Designing a minibinder against 3-dehydroquinate dehydratase

The starting design is an 84-residue minibinder that meets its target, 3-dehydroquinate dehydratase, with a helix and a strand. Structures and outcomes alike are computed predictions, and real binding may differ.

Target sequence: MKRFLSISGPNLNLLGQRKTSIYKEASLDEIHSKLMKKATELGVEVDCVQFNSEGDIIDCMQTVPGKYEGVILNAGALAHYSYALRSAIGTMLVPCVEVFISNVYAREDFRHKSVLADVCVGVISGFGANSYVLALEALVNLVKP

Starting design: SDDEDDEAEAAALEKFARRLAIKLLRTHRRLAAEDGEDVDGKPEAPIFFLQGPSGRPSHSATFVFPADVTLAEYLAELEAADAD

This is the structural model for those sequences.
């Protein structure tokens, strides 16, 4: 059975707890539940992890080859400056879909603001929590036998 | 190999990415309805792109959800374009 990994980066453990949002936002636990439900529908498995440390994310990505067929990555702020994470994605040789919950990039060329996007096989942005679920479906369609 | 091969690869990628975008938007509409959200509400102008297997910068397909259309309208546009 094919396995996929969802990695959420710094501060994403606080989703659904922020006082400054006037919109309801899903918690990370809710996102994980949506991913597991979708994985069952697709006949695949998904593991979900969150790290605040760039180094922990990189170490985790080094475990991906031979274990996971694809990676969903919400890198948080690291997406805008971490060339170390960019190198980890490029070296992994497993398809990675970058996701963003918020559409904060709608007015700017997000490709120039993300140093990760051009080493990923795709980017899904602005669907809220469903960005993760759509990324899983995209990865499953990309890696079909 | 030449400009014609590059154009064919780009066209094939765009068709694949459009069909994938249609599938993903249908999934989003269903999930939003299950969550009790407005399925034709105001999208946040989502962006989707896919890189081609050659890795060339000119071999990508990008779908930006226009701010002035509903999800149903955009999905219908993609479906119409896919019928060609």
């Amino acid at each position: 059975m094919k396995r996929f990994l969802s990695i959420s980066g710094p501060n994403l453990n606080l989703l659904g707890q922020r006082k400054t949002s006037i919109y309801k936002e899903a918690s990370l636990d809710e996102i994980h539940s949506k991913l597991m439900k979708k994985a069952t529908e697709l006949g695949v498995e998904v593991d979900c992890v969150q790290f605040n440390s760039e180094g922990d994310i990189i170490d985790c990505m080094q475990t991906v080859p031979g274990k996971y067929e694809g990676v969903i990555l919400n890198a948080g702020a690291l997406a805008h400056y971490s060339y170390a994470l960019r190198s980890a994605i490029g070296t992994m040789l497993v398809p990675c879909v970058e996701v963003f919950i918020s559409n904060v990039y709608a007015r700017e060329d997000f490709r120039h603001k993300s140093v990760l996007a051009d080493v990923c096989v795709g980017v899904i942005s602005g669907f809220g929590a469903n960005s993760y679920v759509l990324a899983l479906e995209a990865l499953v369609n990309l890696v079909k036998p | 190999s030449d400009d014609e091969d590059d154009e064919a690869e780009a066209a094939a990628l765009e068709k694949f990415a459009r069909r994938l975008a249609i599938k993903l938007l249908r999934t989003h509409r269903r999930l939003a309805a299950e969550d009790g959200e407005d399925v034709d509400g105001k999208p946040e102008a989502p962006i989707f792109f896919l890189q081609g297997p050659s890795g060339r910068p000119s071999h990508s397909a990008t779908f930006v959800f226009p701010a002035d259309v509903t999800l149903a309208e955009y999905l219908a546009e993609l479906e119409a374009a896919d019928a060609d």

The binder's first helix lies along the target helix running from Asn130 to Leu142. Its first strand pairs, backbone to backbone, with the target stretch from Val121 to Ser125. Each variant is compared with the working design, the best one so far, and substitutions always refer to the binder.

1. What happens on changing glutamine 51 to histidine, in the loop after the first strand? Result: The substitution is predicted to be neutral, and Gln51 stays. Histidine keeps the backbone pairing with target Val121 and hydrogen-bonds to the backbone of target Ala117 instead of Asp118 and Cys120. One polar side chain apparently stands in for another.

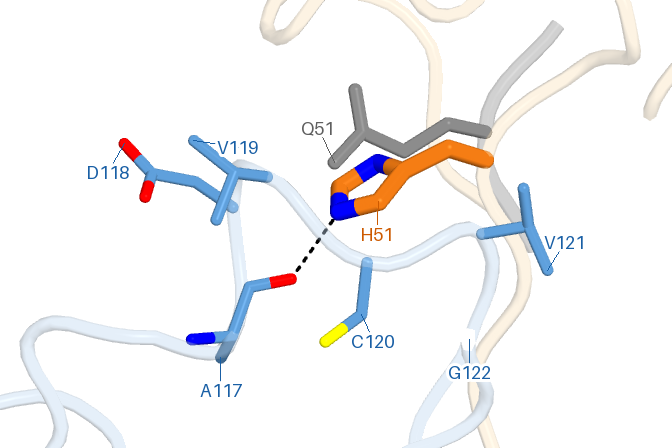
Glutamine 51 to histidine near target Ala117, Asp118 and Val121, with the old side chain gray, the new one orange and target residues blue. Throughout, dashed lines are the polar contacts of just the one model drawn; a bond that most other predictions lack is treated as absent in the text.

2. How does a variant fare with arginine 30 to asparagine and leucine 31 to serine in the helix, plus leucine 50 to methionine in the strand? Result: It is predicted to be strongly deleterious and is discarded. No reliable binding arrangement emerges. Arg30 formed a salt bridge with target Glu41, Leu31 rested on target Asn130 and Val133, and Leu50 touched target Leu142. The shorter helix side chains may give up too much, but no single cause is isolated.

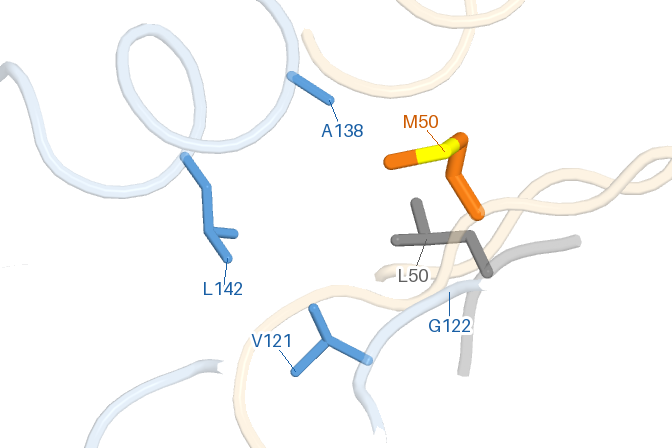
Leucine 50 to methionine near target Val121, Ala138 and Leu142.

3. What follows from leucine 24 to lysine in the helix, with glutamate 44 to leucine in the strand? Result: A strongly deleterious effect is predicted, and neither is kept. The binder cannot be placed with confidence. Leu24 lay against target Leu134 and Glu137, while Glu44 hydrogen-bonded to the backbone of target Asn103. Burying a charge beside Leu134 is plausibly costly, though either substitution could be responsible.

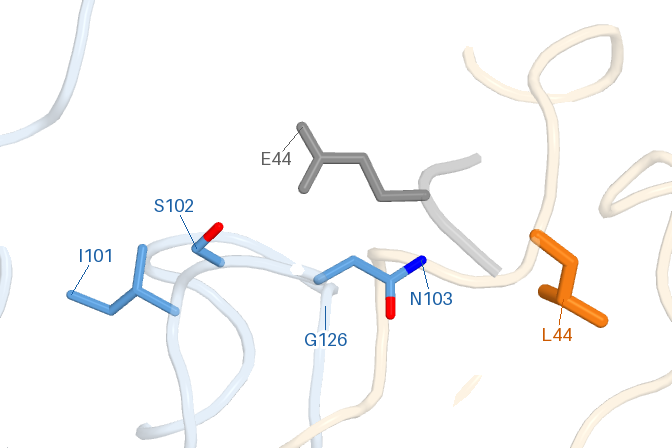
Glutamate 44 to leucine near target Ser102 and Asn103, with the variant overlaid on the earlier design's pose.

4. What is the effect of leucine 20 to threonine, in the helix? Result: This is predicted to be deleterious, so Leu20 remains. Leucine fits against target Ala138 and Asn141. Threonine still touches Ala138 and hydrogen-bonds to Asn141, but that bond apparently cannot replace the larger nonpolar surface.

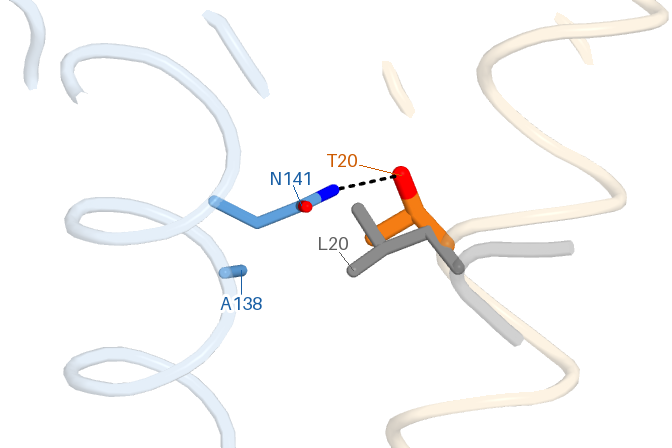
Leucine 20 to threonine beside target Ala138 and Asn141.

5. What about serine 60 to tryptophan, in the second strand? Result: The prediction is neutral, and the working design stands. Serine only grazes target Arg111, whereas tryptophan leans on target Asp118. Binder Glu44 and Gln51 lose hydrogen bonds to the target backbone, which may offset the added contact.

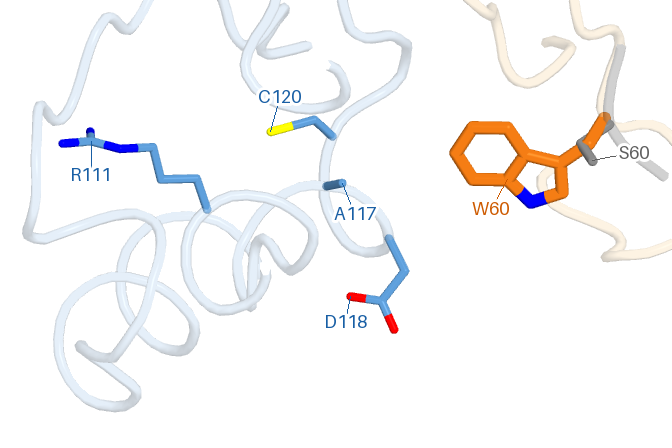
Serine 60 to tryptophan near target Arg111 and Asp118.

6. How does the helix respond to histidine 28 to aspartate? Result: The substitution is predicted to be strongly deleterious and is dropped. Histidine nestles against target Phe127 and Leu134 and hydrogen-bonds to target Asn130; with aspartate, no dependable placement is found. A short, charged side chain probably suits these nonpolar neighbours much less than a ring does.

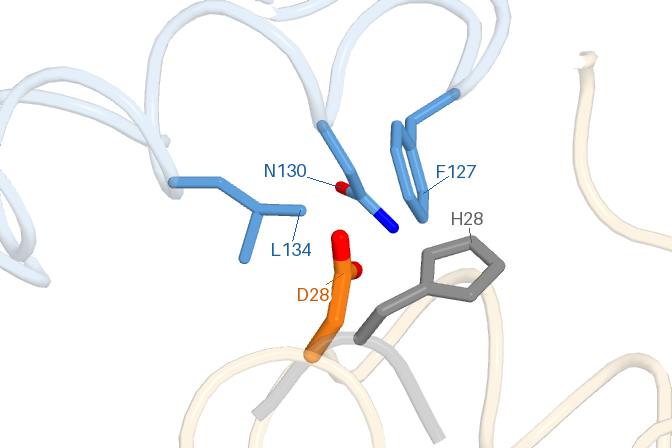
Histidine 28 to aspartate near target Phe127, Asn130 and Leu134, with the variant overlaid on the earlier design's pose.

7. What comes of glutamate 44 to glutamine, alanine 45 to threonine and phenylalanine 49 to valine, all in the first strand? Result: The combination is predicted to be beneficial and becomes the working design. Gln44 retains the bond to the backbone of target Asn103, and Thr45 adds a hydrogen bond to that residue. Val49 covers less of the target than phenylalanine did, but still touches Phe110 and pairs with Val123. Threonine and valine both favor strands, which may help, although the credit cannot be divided.

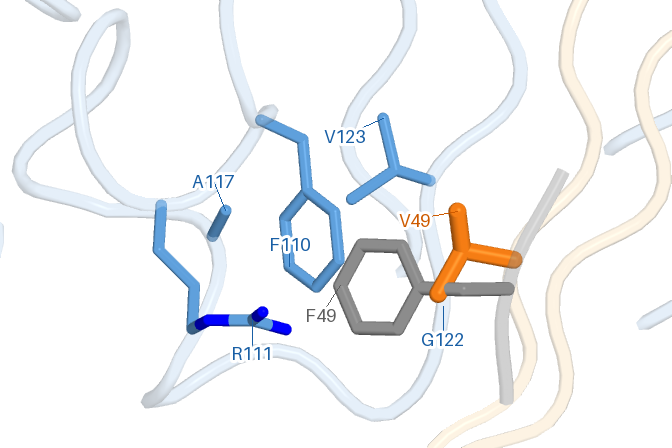
Phenylalanine 49 to valine near target Phe110, Ala117 and Val123.

8. What does isoleucine 47 to glutamate do in the middle of that strand? Result: It is predicted to be deleterious, and Ile47 is retained. Glutamate stays paired with target Ser125 but trades packing on target Asn103 and Tyr105 for a salt bridge to target Arg111. Binder Val49 also leaves target Phe110. The charge pair seems insufficient compensation in this arrangement.

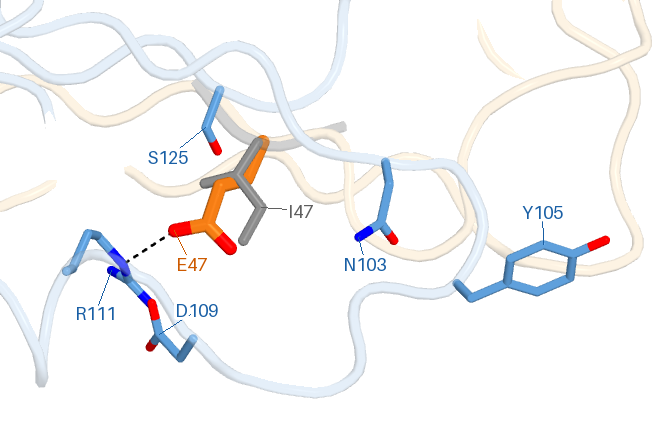
Isoleucine 47 to glutamate near target Asn103, Tyr105 and Arg111.

9. How do glutamate 34 to glutamine in the helix and proline 57 to tyrosine in a loop perform together? Result: The pair is predicted to be deleterious and is set aside. Glutamine lacks the charge for Glu34's salt bridge with target Lys37. Proline rested on target Arg111, while tyrosine merely brushes target Asp118. Either loss could matter.

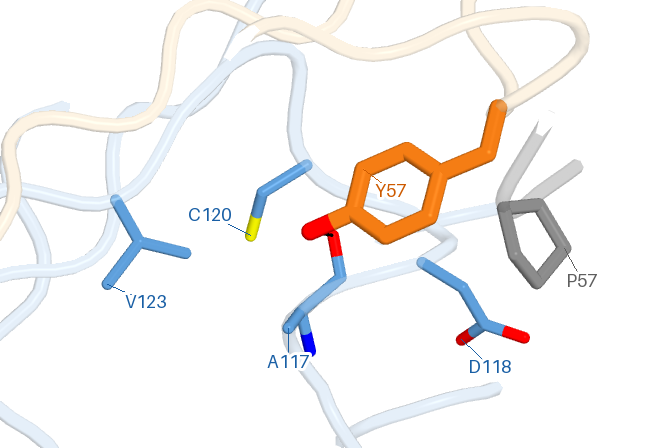
Proline 57 to tyrosine near target Ala117 and Asp118, with the old binder overlaid on the new pose.

10. What if isoleucine 47 to glutamate is combined with valine 49 to tyrosine and glutamine 51 to histidine? Result: A deleterious outcome is predicted, leaving the working design unchanged. Glu47 keeps only its backbone pairing. Tyr49 leans on target Val123 but loses valine's pairing with it and its contact with target Phe110. His51 still pairs with target Val121. Earlier variants make Glu47 a likelier culprit than His51, and Tyr49 may contribute.

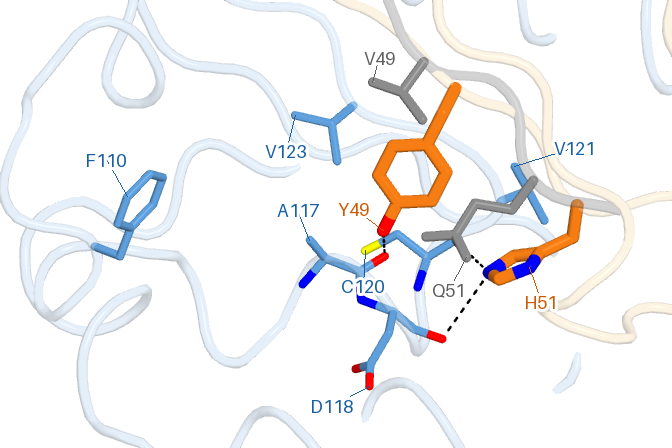
Glutamine 51 to histidine and valine 49 to tyrosine near target Phe110, Val121 and Val123.

11. What is the outcome of leucine 25 to methionine in the helix, with isoleucine 47 to phenylalanine and valine 49 to lysine in the strand? Result: This variant is predicted to be deleterious and is not carried forward. Met25 preserves contact with target Phe127, and Phe47 moves from target Asn103 and Tyr105 to Val123 and Ser125. Lys49 loses contact with target Phe110. A charge may be unwelcome near that ring, but it is not tested alone.

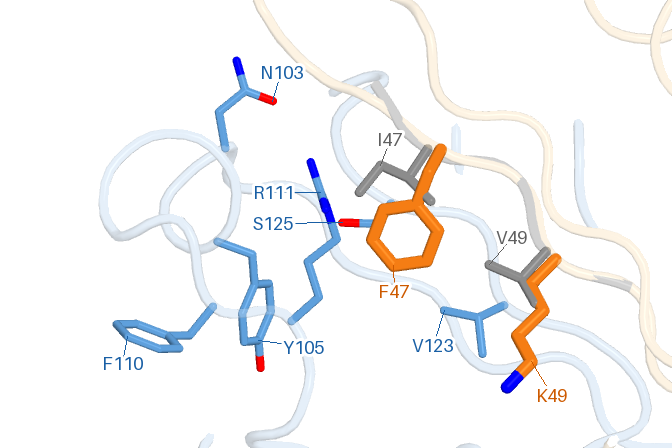
Isoleucine 47 to phenylalanine and valine 49 to lysine near target Tyr105, Phe110 and Val123.

12. What happens with leucine 25 to phenylalanine, in the helix? Result: The substitution is predicted to be beneficial, and Phe25 joins the working design. Both side chains touch target Phe127, so no new partner explains the gain. An aromatic ring may simply fit that ring better.

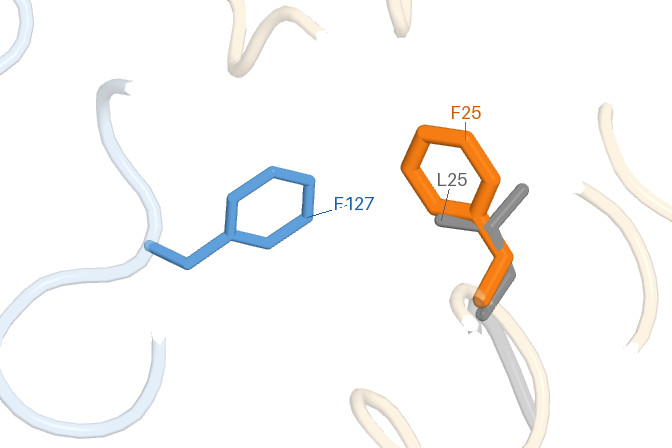
Leucine 25 to phenylalanine beside target Phe127.

13. How does the strand take proline 46 to histidine with leucine 50 to glutamate? Result: Together they are predicted to be strongly deleterious, and both are dropped. His46 leaves proline's site on target Gly126 and Phe127 for Asn103, and Glu50 loses leucine's contact with target Leu142. The binder shifts, and Ile47 and Val49 lose their backbone pairing with the target. Nonpolar side chains may be needed to seat this face of the strand.

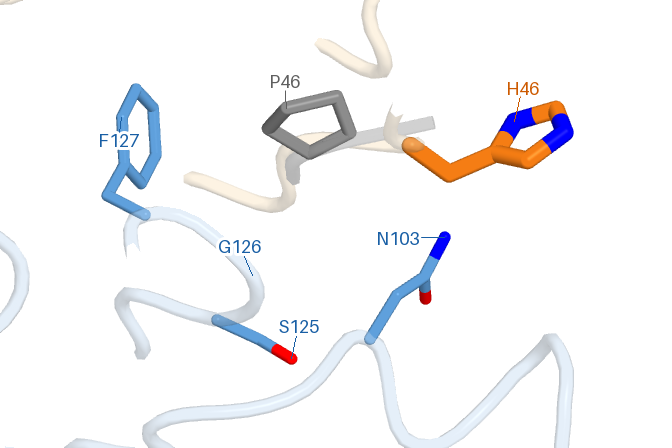
Proline 46 to histidine near target Asn103, Gly126 and Phe127.

14. What about leucine 24 to methionine in the helix, with glutamine 51 to arginine in the loop? Result: The predicted effect is strongly deleterious, so the working design stays. Met24 keeps target Leu134 but exchanges Glu137 and Ala138 for Ile124. Arg51 still pairs with target Val121 and bonds to the backbone of target Asp118 and Cys120 instead of Ala117. These modest changes do not explain so large a drop.

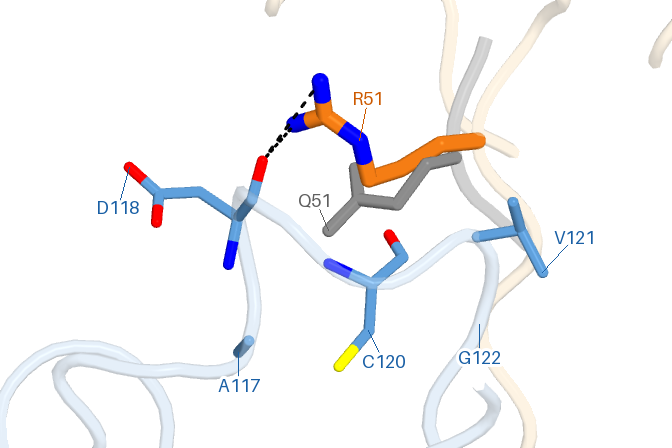
Glutamine 51 to arginine near target Asp118, Cys120 and Val121.

15. How does glutamine 51 to histidine fare in the current working design? Result: It is predicted to be neutral and is not adopted. Histidine reproduces glutamine's contacts with target Ala117 and Val121, suggesting that the two are interchangeable here.

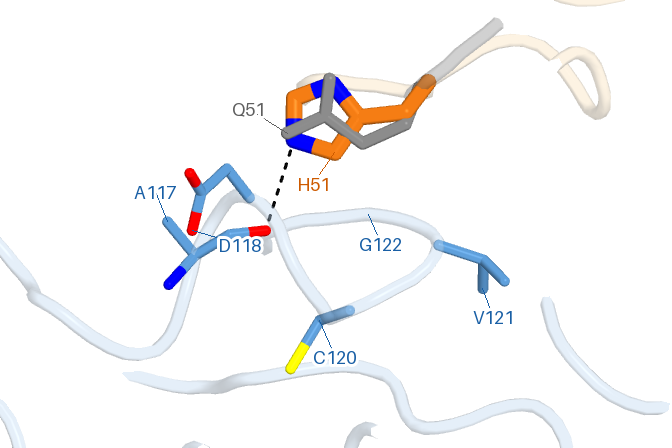
Glutamine 51 to histidine beside target Ala117 and Val121.

16. What follows from glutamine 44 to glycine and proline 46 to methionine, at the start of the strand? Result: The pair is predicted to be beneficial and enters the working design. Gly44 largely gives up glutamine's contact with target Asn103, while Met46 takes over proline's contact with target Phe127. The strand slides by two residues, so binder Thr45, Ile47 and Val49 now pair with target Ser125, Val123 and Val121. Binder Lys23 and Thr27 also settle against target Glu137. A freer backbone may permit this fit, though neither substitution is isolated.

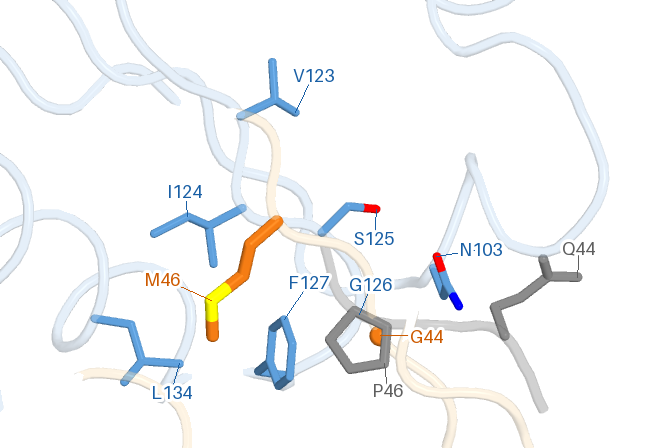
Glutamine 44 to glycine and proline 46 to methionine near target Asn103 and Phe127, with the old binder overlaid on the new pose.

17. What is the effect of isoleucine 47 to glutamine, in the strand? Result: A neutral outcome is predicted, and Ile47 stays. Glutamine loses isoleucine's packing on target Phe110 and Val123 but preserves the backbone pairing with Val123. In this alignment, the backbone seems to matter more than the side chain.

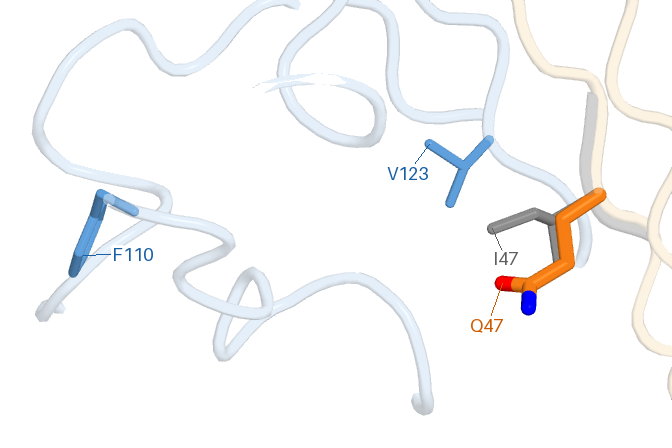
Isoleucine 47 to glutamine beside target Phe110 and Val123.

The best design overall is variant 16, which differs from the start by Phe25, Gly44, Thr45, Met46 and Val49. It is predicted to be far better than the starting design, with a confidently modelled interface.

Final design: SDDEDDEAEAAALEKFARRLAIKLFRTHRRLAAEDGEDVDGKPGTMIFVLQGPSGRPSHSATFVFPADVTLAEYLAELEAADAD

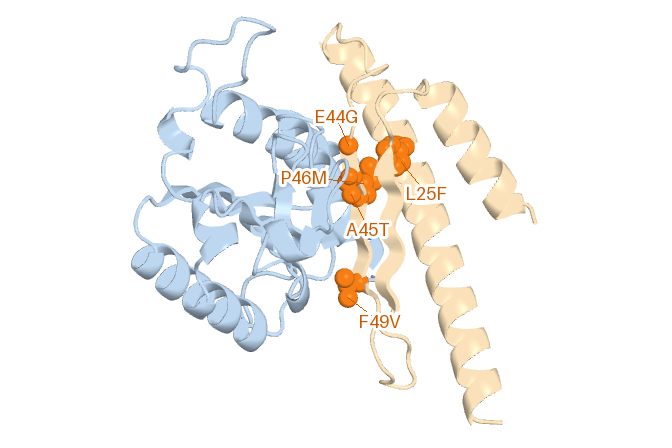
The whole final complex, with the target pale blue, the binder pale orange and side chains that differ from the start as orange spheres.

On the binder's helix, the predictions favor leucine at position 20 against target Asn141 and Leu142, phenylalanine at 25 against target Phe127, and histidine at 28 against target Phe127 and Leu134. They disfavor threonine at 20 and aspartate at 28. Combined variants give weaker support for keeping binder Leu24 and Leu31, and the salt bridges from binder Arg30 and Glu34 to target Glu41 and Lys37.

On the binder's strand, they favor unbroken backbone pairing with target Val121, Val123 and Ser125. In the best design, flexible Gly44 leads into Thr45, which hydrogen-bonds to target Asn103, nonpolar Met46 against target Phe127, and compact Val49. Position 47 accepts isoleucine or glutamine in the final alignment, and position 51 accepts glutamine or histidine in the earlier one. Above all, the predictions argue against replacing nonpolar interface residues with charged ones, even when a new salt bridge forms.